# Shaping a minibinder for an actinomycete regulator

The target is a predicted transcriptional regulator from Actinomycetes, or possibly one domain of it. Its site combines a helical surface with neighbouring strands and loops.

Target sequence: MGPLGERHSGRESARRAHGTLEAVVTKLLLDADRPLKASEVRDQLAVRDQDALSYSTVVTILTRLYEKNVLTRERDGRAFRYAPVSDQAGLAARRLNAVLDDMTDRDAVLTRFVSGLSEHDEQLLRQLLDEPNRPES

The 93-residue starting binder: SNDPNETVEDIVEMMVVSAELNPNLKEEVIQDLARALRARATPGDIQLLQDAIANFRRLLRELEDETSPEAEARKRLIRRFIKILQEVIAELQ

Modelled complex:
């Protein structure tokens, strides 16, 4: 394990690298047609990515994604199979809601977001708000 | 555990999951994991066990400055697992 933080912002670089791996693993599981074991996730990462991660590292990533409610798991002996808690749109919506929940001035953020929408996205939003049974999150 | 389909990878996974989620794991469970590992590990597993130790050492470094009771329990569990893994590796060599 090399030292972290050697560049312009080593702590930021290390945090970003972990976020990238979590995103890659999440996408891998979103693309899967069934829940996967940690060994299957490791094997698919090795095929798609030239960096071989140890089994234990993959388990750590999966466990943290589970703890963050990004993944669900089901027991298979002492091990687990992992799947995303929702589809990609649902996970993105959860992240957007978390950002809004962390803001002190939600109205200002929403105003700026809506003001910046493309014409297409504005039209879509208007259609969704006019529907009788708008989906809940 | 005497599950004939249980692998060394399965046992290591439970150790990692416990370190992340169950810092107050009962001693009887720790001993069961150690017993299961000793029963199944072969010299071909040494690299897997060494990688697990490296991962656990990384986790200890992440916790280095945390002093909460939960963090202290987690560090104790991780150190215990490292010792078990080292002993198993030594037995295989």
């Amino acid at each position: 394990m090399g030292p972290l933080g050697e560049r312009h912002s080593g702590r930021e670089s290390a945090r970003r690298a972990h976020g990238t791996l979590e995103a890659v693993v999440t996408k891998l599981l979103l693309d899967a047609d069934r829940p996967l074991k940690a060994s299957e996730v490791r094997d698919q990462l090795a095929v798609r990515d030239q960096d071989a991660l140890s089994y234990s590292t993959v388990v750590t990533i999966l466990t943290r994604l589970y703890e963050k409610n990004v993944l669900t798991r089901e027991r298979d002996g002492r091990a687990f199979r992992y799947a995303p808690v929702s589809d990609q749109a649902g996970l993105a919506a959860r992240r957007l809601n978390a950002v809004l929940d962390d803001m002190t001035d939600r109205d200002a953020v929403l105003t700026r977001f809506v003001s910046g929408l493309s014409e297409h996205d504005e039209q879509l939003l208007r259609q969704l708000l006019d529907e009788p049974n708008r989906p809940e999150s | 555990s005497n599950d004939p389909n249980e692998t060394v990878e399965d046992i290591v996974e439970m150790m990692v999951v416990s370190a992340e989620l169950n810092p107050n794991l009962k001693e009887e469970v720790i001993q069961d994991l150690a017993r299961a590992l000793r029963a199944r590990a072969t010299p071909g597993d040494i690299q897997l066990l060494q990688d697990a130790i490296a991962n656990f050492r990384r986790l200890l470094r992440e916790l280095e400055d945390e002093t909460s009771p939960e963090a202290e329990a987690r560090k104790r569990l991780i150190r215990r697992f490292i010792k078990i893994l080292q002993e198993v590796i030594a037995e295989l060599q």

All structures and binding outcomes here are computed, with none measured in the lab. Each variant is built from and compared with the incumbent, the best design so far.

## Binder helices 1 and 3

Binder Glu9 hydrogen-bonds through its backbone to target Tyr55, Asp51 touches target Ser54, and Arg58 lies near like-charged target Arg64. Would the E9W, D51T, R58Y variant outcompete the starting design?

No, plausibly it would lose badly. No reliable binding arrangement emerges, so contacts cannot explain why.

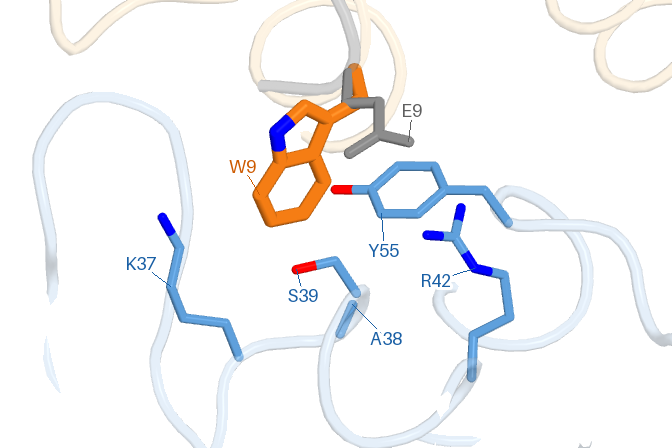
E9W overlaid on the incumbent's pose near target Lys37, Arg42 and Tyr55, with the old side chain gray, the new orange and target residues blue. Throughout, dashed lines are the polar contacts of just the one model drawn; the discussion ignores those that don't recur across predictions.

Binder Leu21 rests against target Thr63, Tyr66 and Glu67, and Asp51 against target Ser54. What happens to binding with L21V and D51N?

Predicted binding deteriorates sharply, and the binder's placement becomes uncertain. Valine may be too short, though either mutation could be responsible.

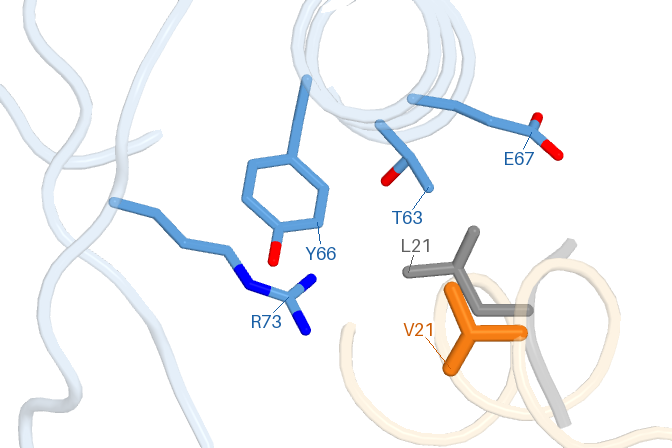
L21V overlaid on the incumbent's pose near target Thr63, Tyr66 and Glu67.

Binder Met14 grazes target Arg75, and Leu59 target Thr60 and Arg64. Binder Glu20 touches target Thr63 and forms a salt bridge with Arg64. How would M14S, E20D and L59F change the interaction?

They are predicted to strengthen it, and all three carry forward. Ser14 meets target Arg78, Phe59 settles against target Thr60, and Asp20 keeps the bridge. Binder Asp10 also pairs with target Lys37. The fit may be closer, but no mutation can claim sole credit.

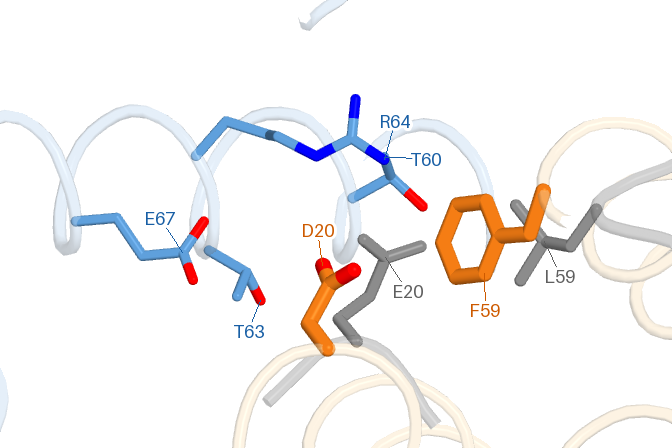
E20D and L59F beside target Thr60, Thr63, Arg64 and Glu67.

## Around the target's Arg78 loop and Tyr55 helix

Binder Glu6, in a loop, forms a salt bridge with target Arg78, while Val12 skims target Tyr55 and Ser56. Are E6W and V12L likely to hurt the interaction?

Yes, the prediction is weaker binding. Trp6 still touches target Arg78, and Leu12 only brushes target Tyr55. Losing the salt bridges of binder Glu6 and Asp10 may be the cost.

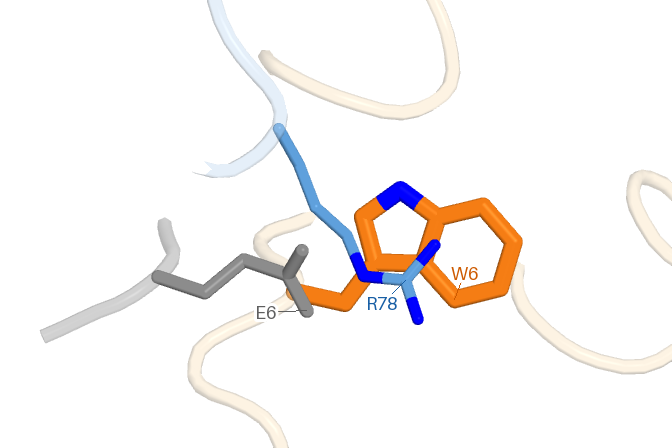
E6W beside target Arg78.

Binder Arg40 in helix 2 and Glu64 in helix 3 have no lasting target contact. Any binding benefit from R40K and E64K?

Yes, a predicted benefit, and both join the incumbent. Neither lysine engages the target consistently, so contacts leave the gain unexplained.

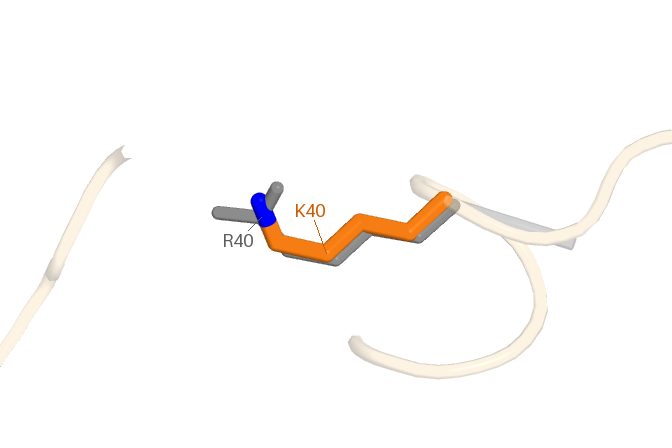
R40K, with no target residue close enough to draw.

Binder Ile11 grazes target Arg78, while Glu13 hydrogen-bonds to the target's Tyr55, Tyr82 and Phe80 backbone. Would the I11Q, E13Y variant outcompete the incumbent?

No, it is expected to lose heavily, and no dependable complex emerges. A bulky tyrosine probably cannot reproduce the carboxylate's hydrogen bonds, although I11Q may contribute.

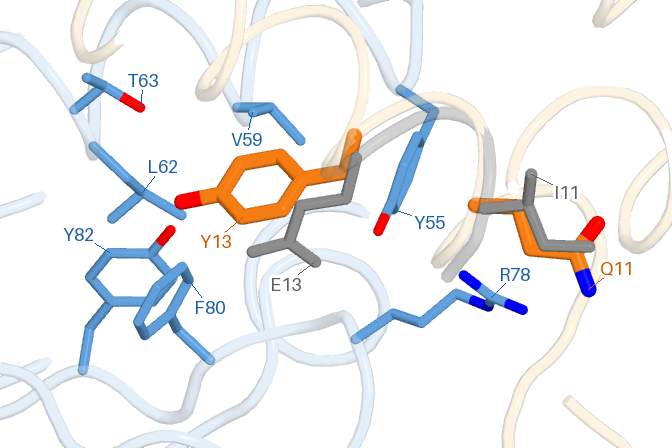
E13Y and I11Q overlaid on the incumbent's pose near target Tyr55, Arg78, Phe80 and Tyr82.

Binder Leu33 touches target Arg78, Ala52 skims target Ser56, and Asn55 hydrogen-bonds to target Thr60. What happens to binding with L33W, A52T and N55H?

Modelled binding deteriorates greatly. Trp33 and His55 keep those contacts and Thr52 adds a hydrogen bond to target Ser56. However, binder Phe59 leaves target Thr60 and binder Glu62 loses its bridge to target Arg64, suggesting that extra bulk displaces helix 3.

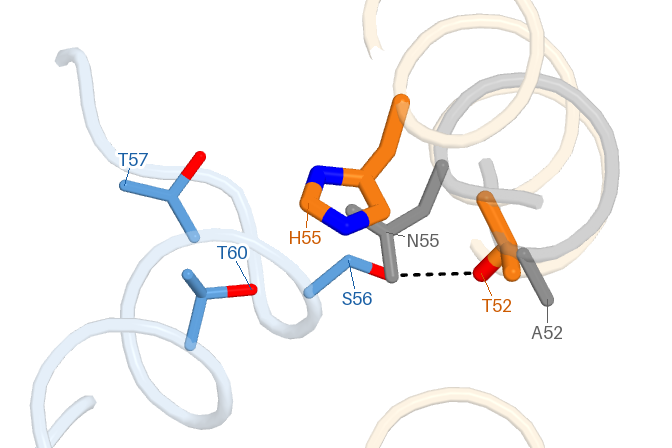
N55H and A52T beside target Ser56, Thr57 and Thr60.

Binder Glu6 still pairs with target Arg78. How would E6W alone change the interaction?

It would weaken it severely, by prediction. Trp6 touches the arginine but cannot complement its charge. Binder Asp32 and Leu33 also lose hold of it, and binder Glu13 loses its hydrogen bond to target Tyr55. The acid at position 6 apparently steadies this whole region.

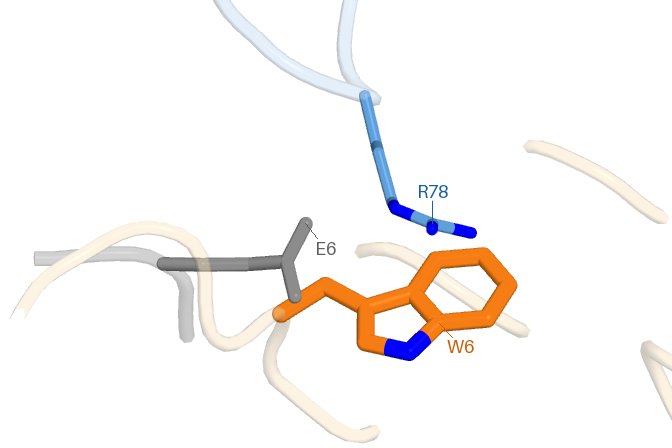
E6W next to target Arg78.

Binder Glu13 holds its hydrogen-bond network, Asp20 pairs with target Arg64, and Ala36 brushes target Arg78. Are E13D, D20A and A36E likely to hurt?

Yes, computed binding falls steeply. Asp13 keeps its bond to target Tyr55 but loses those to Tyr82 and Phe80, Ala20 has no salt bridge, and Glu36 remains marginal. Aspartate may lack the reach needed at position 13, though its effect is not isolated.

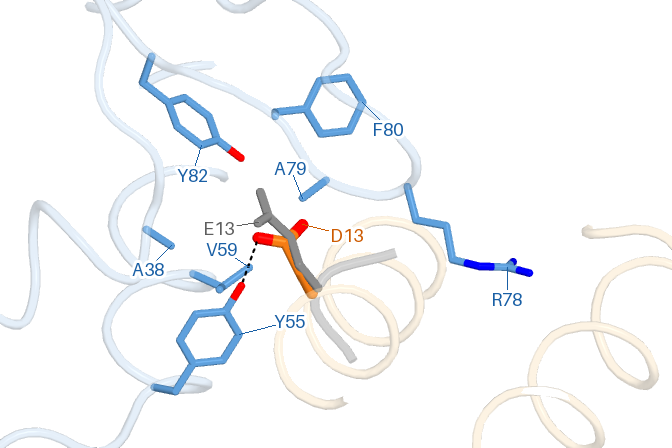
E13D among target Tyr55, Val59, Phe80 and Tyr82.

## The surface around target Thr63

Binder Asp20 touches target Thr63 and pairs with Arg64, but lies near the target's negative Glu67. Any binding benefit from D20M?

Yes, a predicted benefit, making this the incumbent. Met20 lies against target Leu4, Thr60 and Thr63. Broader nonpolar contact and relief from repulsion probably outweigh the lost bridge, even with binder Arg58 now near target Arg64.

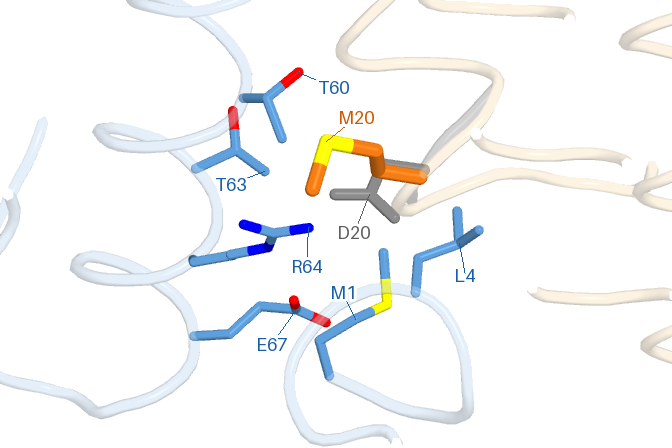
D20M beside target Leu4, Thr60, Thr63 and Glu67.

Binder Met20 now spans target Leu4, Thr60 and Thr63. Would the M20T variant outcompete the incumbent?

No, it is predicted to lose. Thr20 retains only target Thr63, suggesting that this position rewards a longer nonpolar side chain.

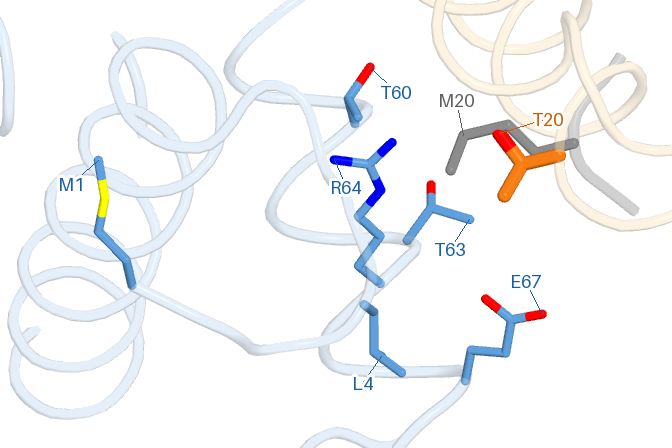
M20T beside target Leu4, Thr60 and Thr63.

Binder Val17 touches target Phe80, Arg61 has no regular partner, and the Glu62 backbone hydrogen-bonds to target Arg7. What happens to binding with V17I, R61E and E62D?

Predicted binding stays about level, so the incumbent stands. Ile17 adds contact with target Val59 while Asp62 loses the hydrogen bond, changes that may cancel.

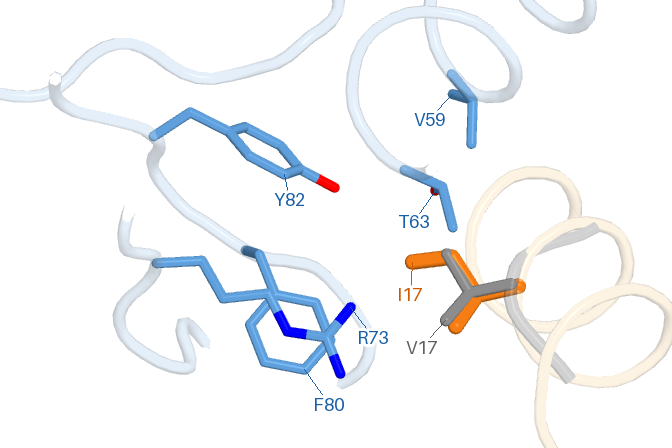
V17I beside target Val59 and Phe80.

Binder Glu6 pairs with target Arg78, Val16 touches target Val59, and Leu21 meets target Thr63, Tyr66 and Glu67. How would E6D, V16A and L21E change the interaction?

They are expected to weaken it. Asp6 keeps the bridge, but all three positions lose packing. Glu21 pairs with target Arg73 yet sits near like-charged Glu67, so the new bridge seems insufficient compensation.

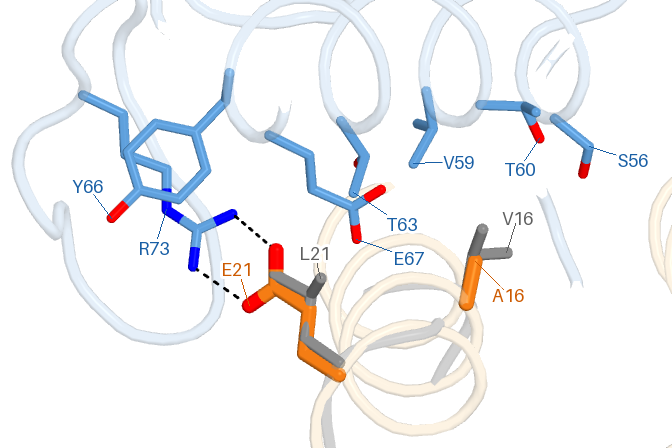
L21E and V16A beside target Val59, Tyr66, Glu67 and Arg73.

## The polar centre and the rim

Binder Glu13 bonds to target Tyr55, Phe80 and Tyr82, Asp32 to target Arg78, and the Glu62 backbone to target Arg7. Are E13N, D32L and E62I likely to hurt?

Yes, predicted binding suffers greatly, with no trustworthy placement. Disrupting these polar links is a plausible cause, but the mutations cannot be separated.

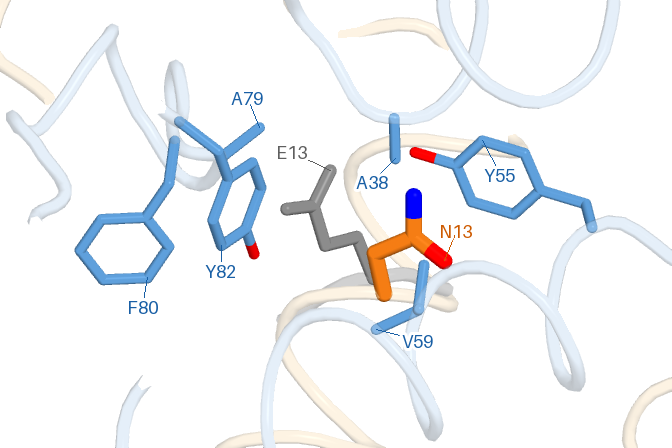
E13N overlaid on the incumbent's pose near target Tyr55, Phe80 and Tyr82.

Binder Ser18 in helix 1 and Asn24 in a loop make no persistent target contact. Any binding benefit from S18N and N24G?

Neither benefit nor harm is predicted, and they are not kept. Both replacements also stay off the target, which probably explains it.

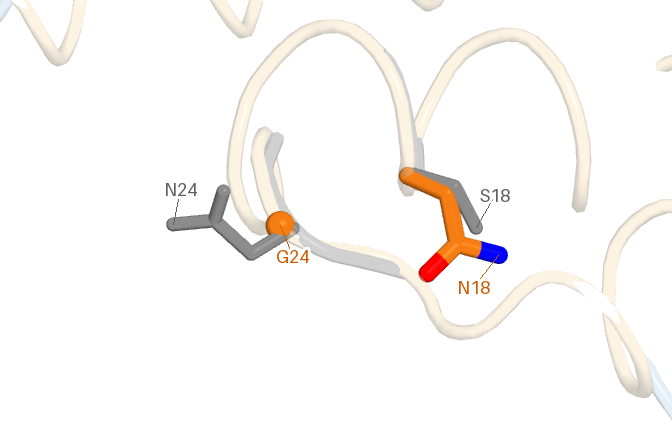
S18N and N24G, with no target residue close enough to draw.

Binder Glu66, in a loop, leans on target Pro3. Would the E66K variant outcompete the incumbent?

Plausibly not; they look evenly matched in the prediction, and the incumbent stays. Lys66 gives up the contact, which seems dispensable.

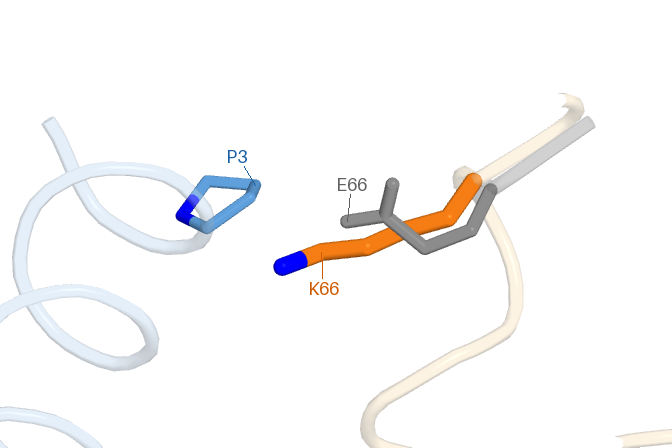
E66K near target Pro3.

Binder Asn55 touches target Ser56 and hydrogen-bonds to Thr60. What happens to binding with N55M?

Modelled binding stays roughly level, so Asn55 remains. Met55 rests on target Ser56 and Thr57, perhaps offsetting the lost hydrogen bond.

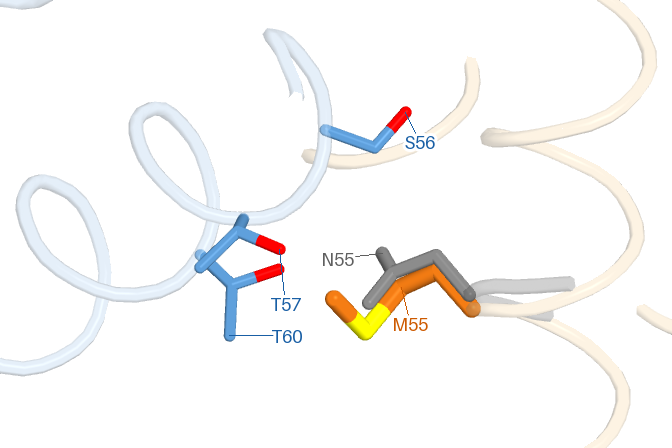
N55M beside target Ser56, Thr57 and Thr60.

Binder Arg61 lacks a steady partner, Glu62 bonds to target Arg7, and Arg74 in helix 4 touches target Leu4. How would R61S, E62D and R74K change the interaction?

They are expected to leave it much the same, and are not kept. Asp62 only grazes target Arg64, while Ser61 and Lys74 make no lasting contact, suggesting that the lost contacts matter little.

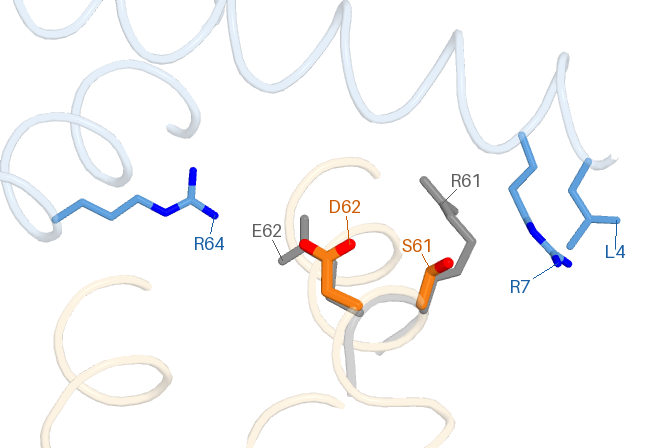
E62D and R61S near target Leu4, Arg7 and Arg64.

## The whole interface

The best design overall: SNDPNETVEDIVESMVVSAMLNPNLKEEVIQDLARALRAKATPGDIQLLQDAIANFRRFLRELKDETSPEAEARKRLIRRFIKILQEVIAELQ

It carries M14S, E20M (by way of aspartate), R40K, L59F and E64K. Its interface is confidently modelled, and its predicted binding is far better than the starting design's.

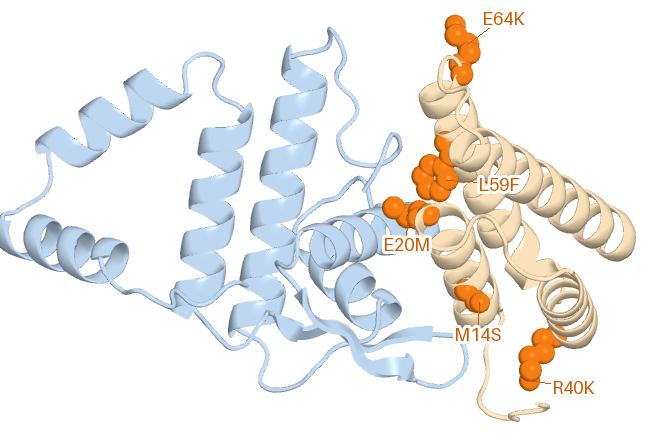
The final complex, with the target pale blue, the binder pale orange and side chains that differ from the start as orange spheres.

The predictions favor an interface built on binder helix 1, with acids at one end and nonpolar side chains at the other. Glu13 reaches the target's Tyr55, Tyr82 and Phe80 backbone, and every variant replacing it fares far worse, though always alongside other mutations. Binder Glu6 and Asp32 complement target Arg78, while binder Asp10 pairs with target Lys37.

Further along, binder Val16 and Val17 cover target Val59 and Phe80, and binder Met20, Leu21 and Phe59 cover target Leu4, Thr60, Thr63 and Tyr66. Position 20 does better with long, nonpolar methionine than with aspartate or threonine. Binder positions 18, 24, 61, 66 and 74 appear tolerant.

The predictions argue against tryptophan at position 6 and, less certainly, against replacing Glu13, trimming the nonpolar contacts at 16 and 21, or enlarging 33, 52 and 55 together.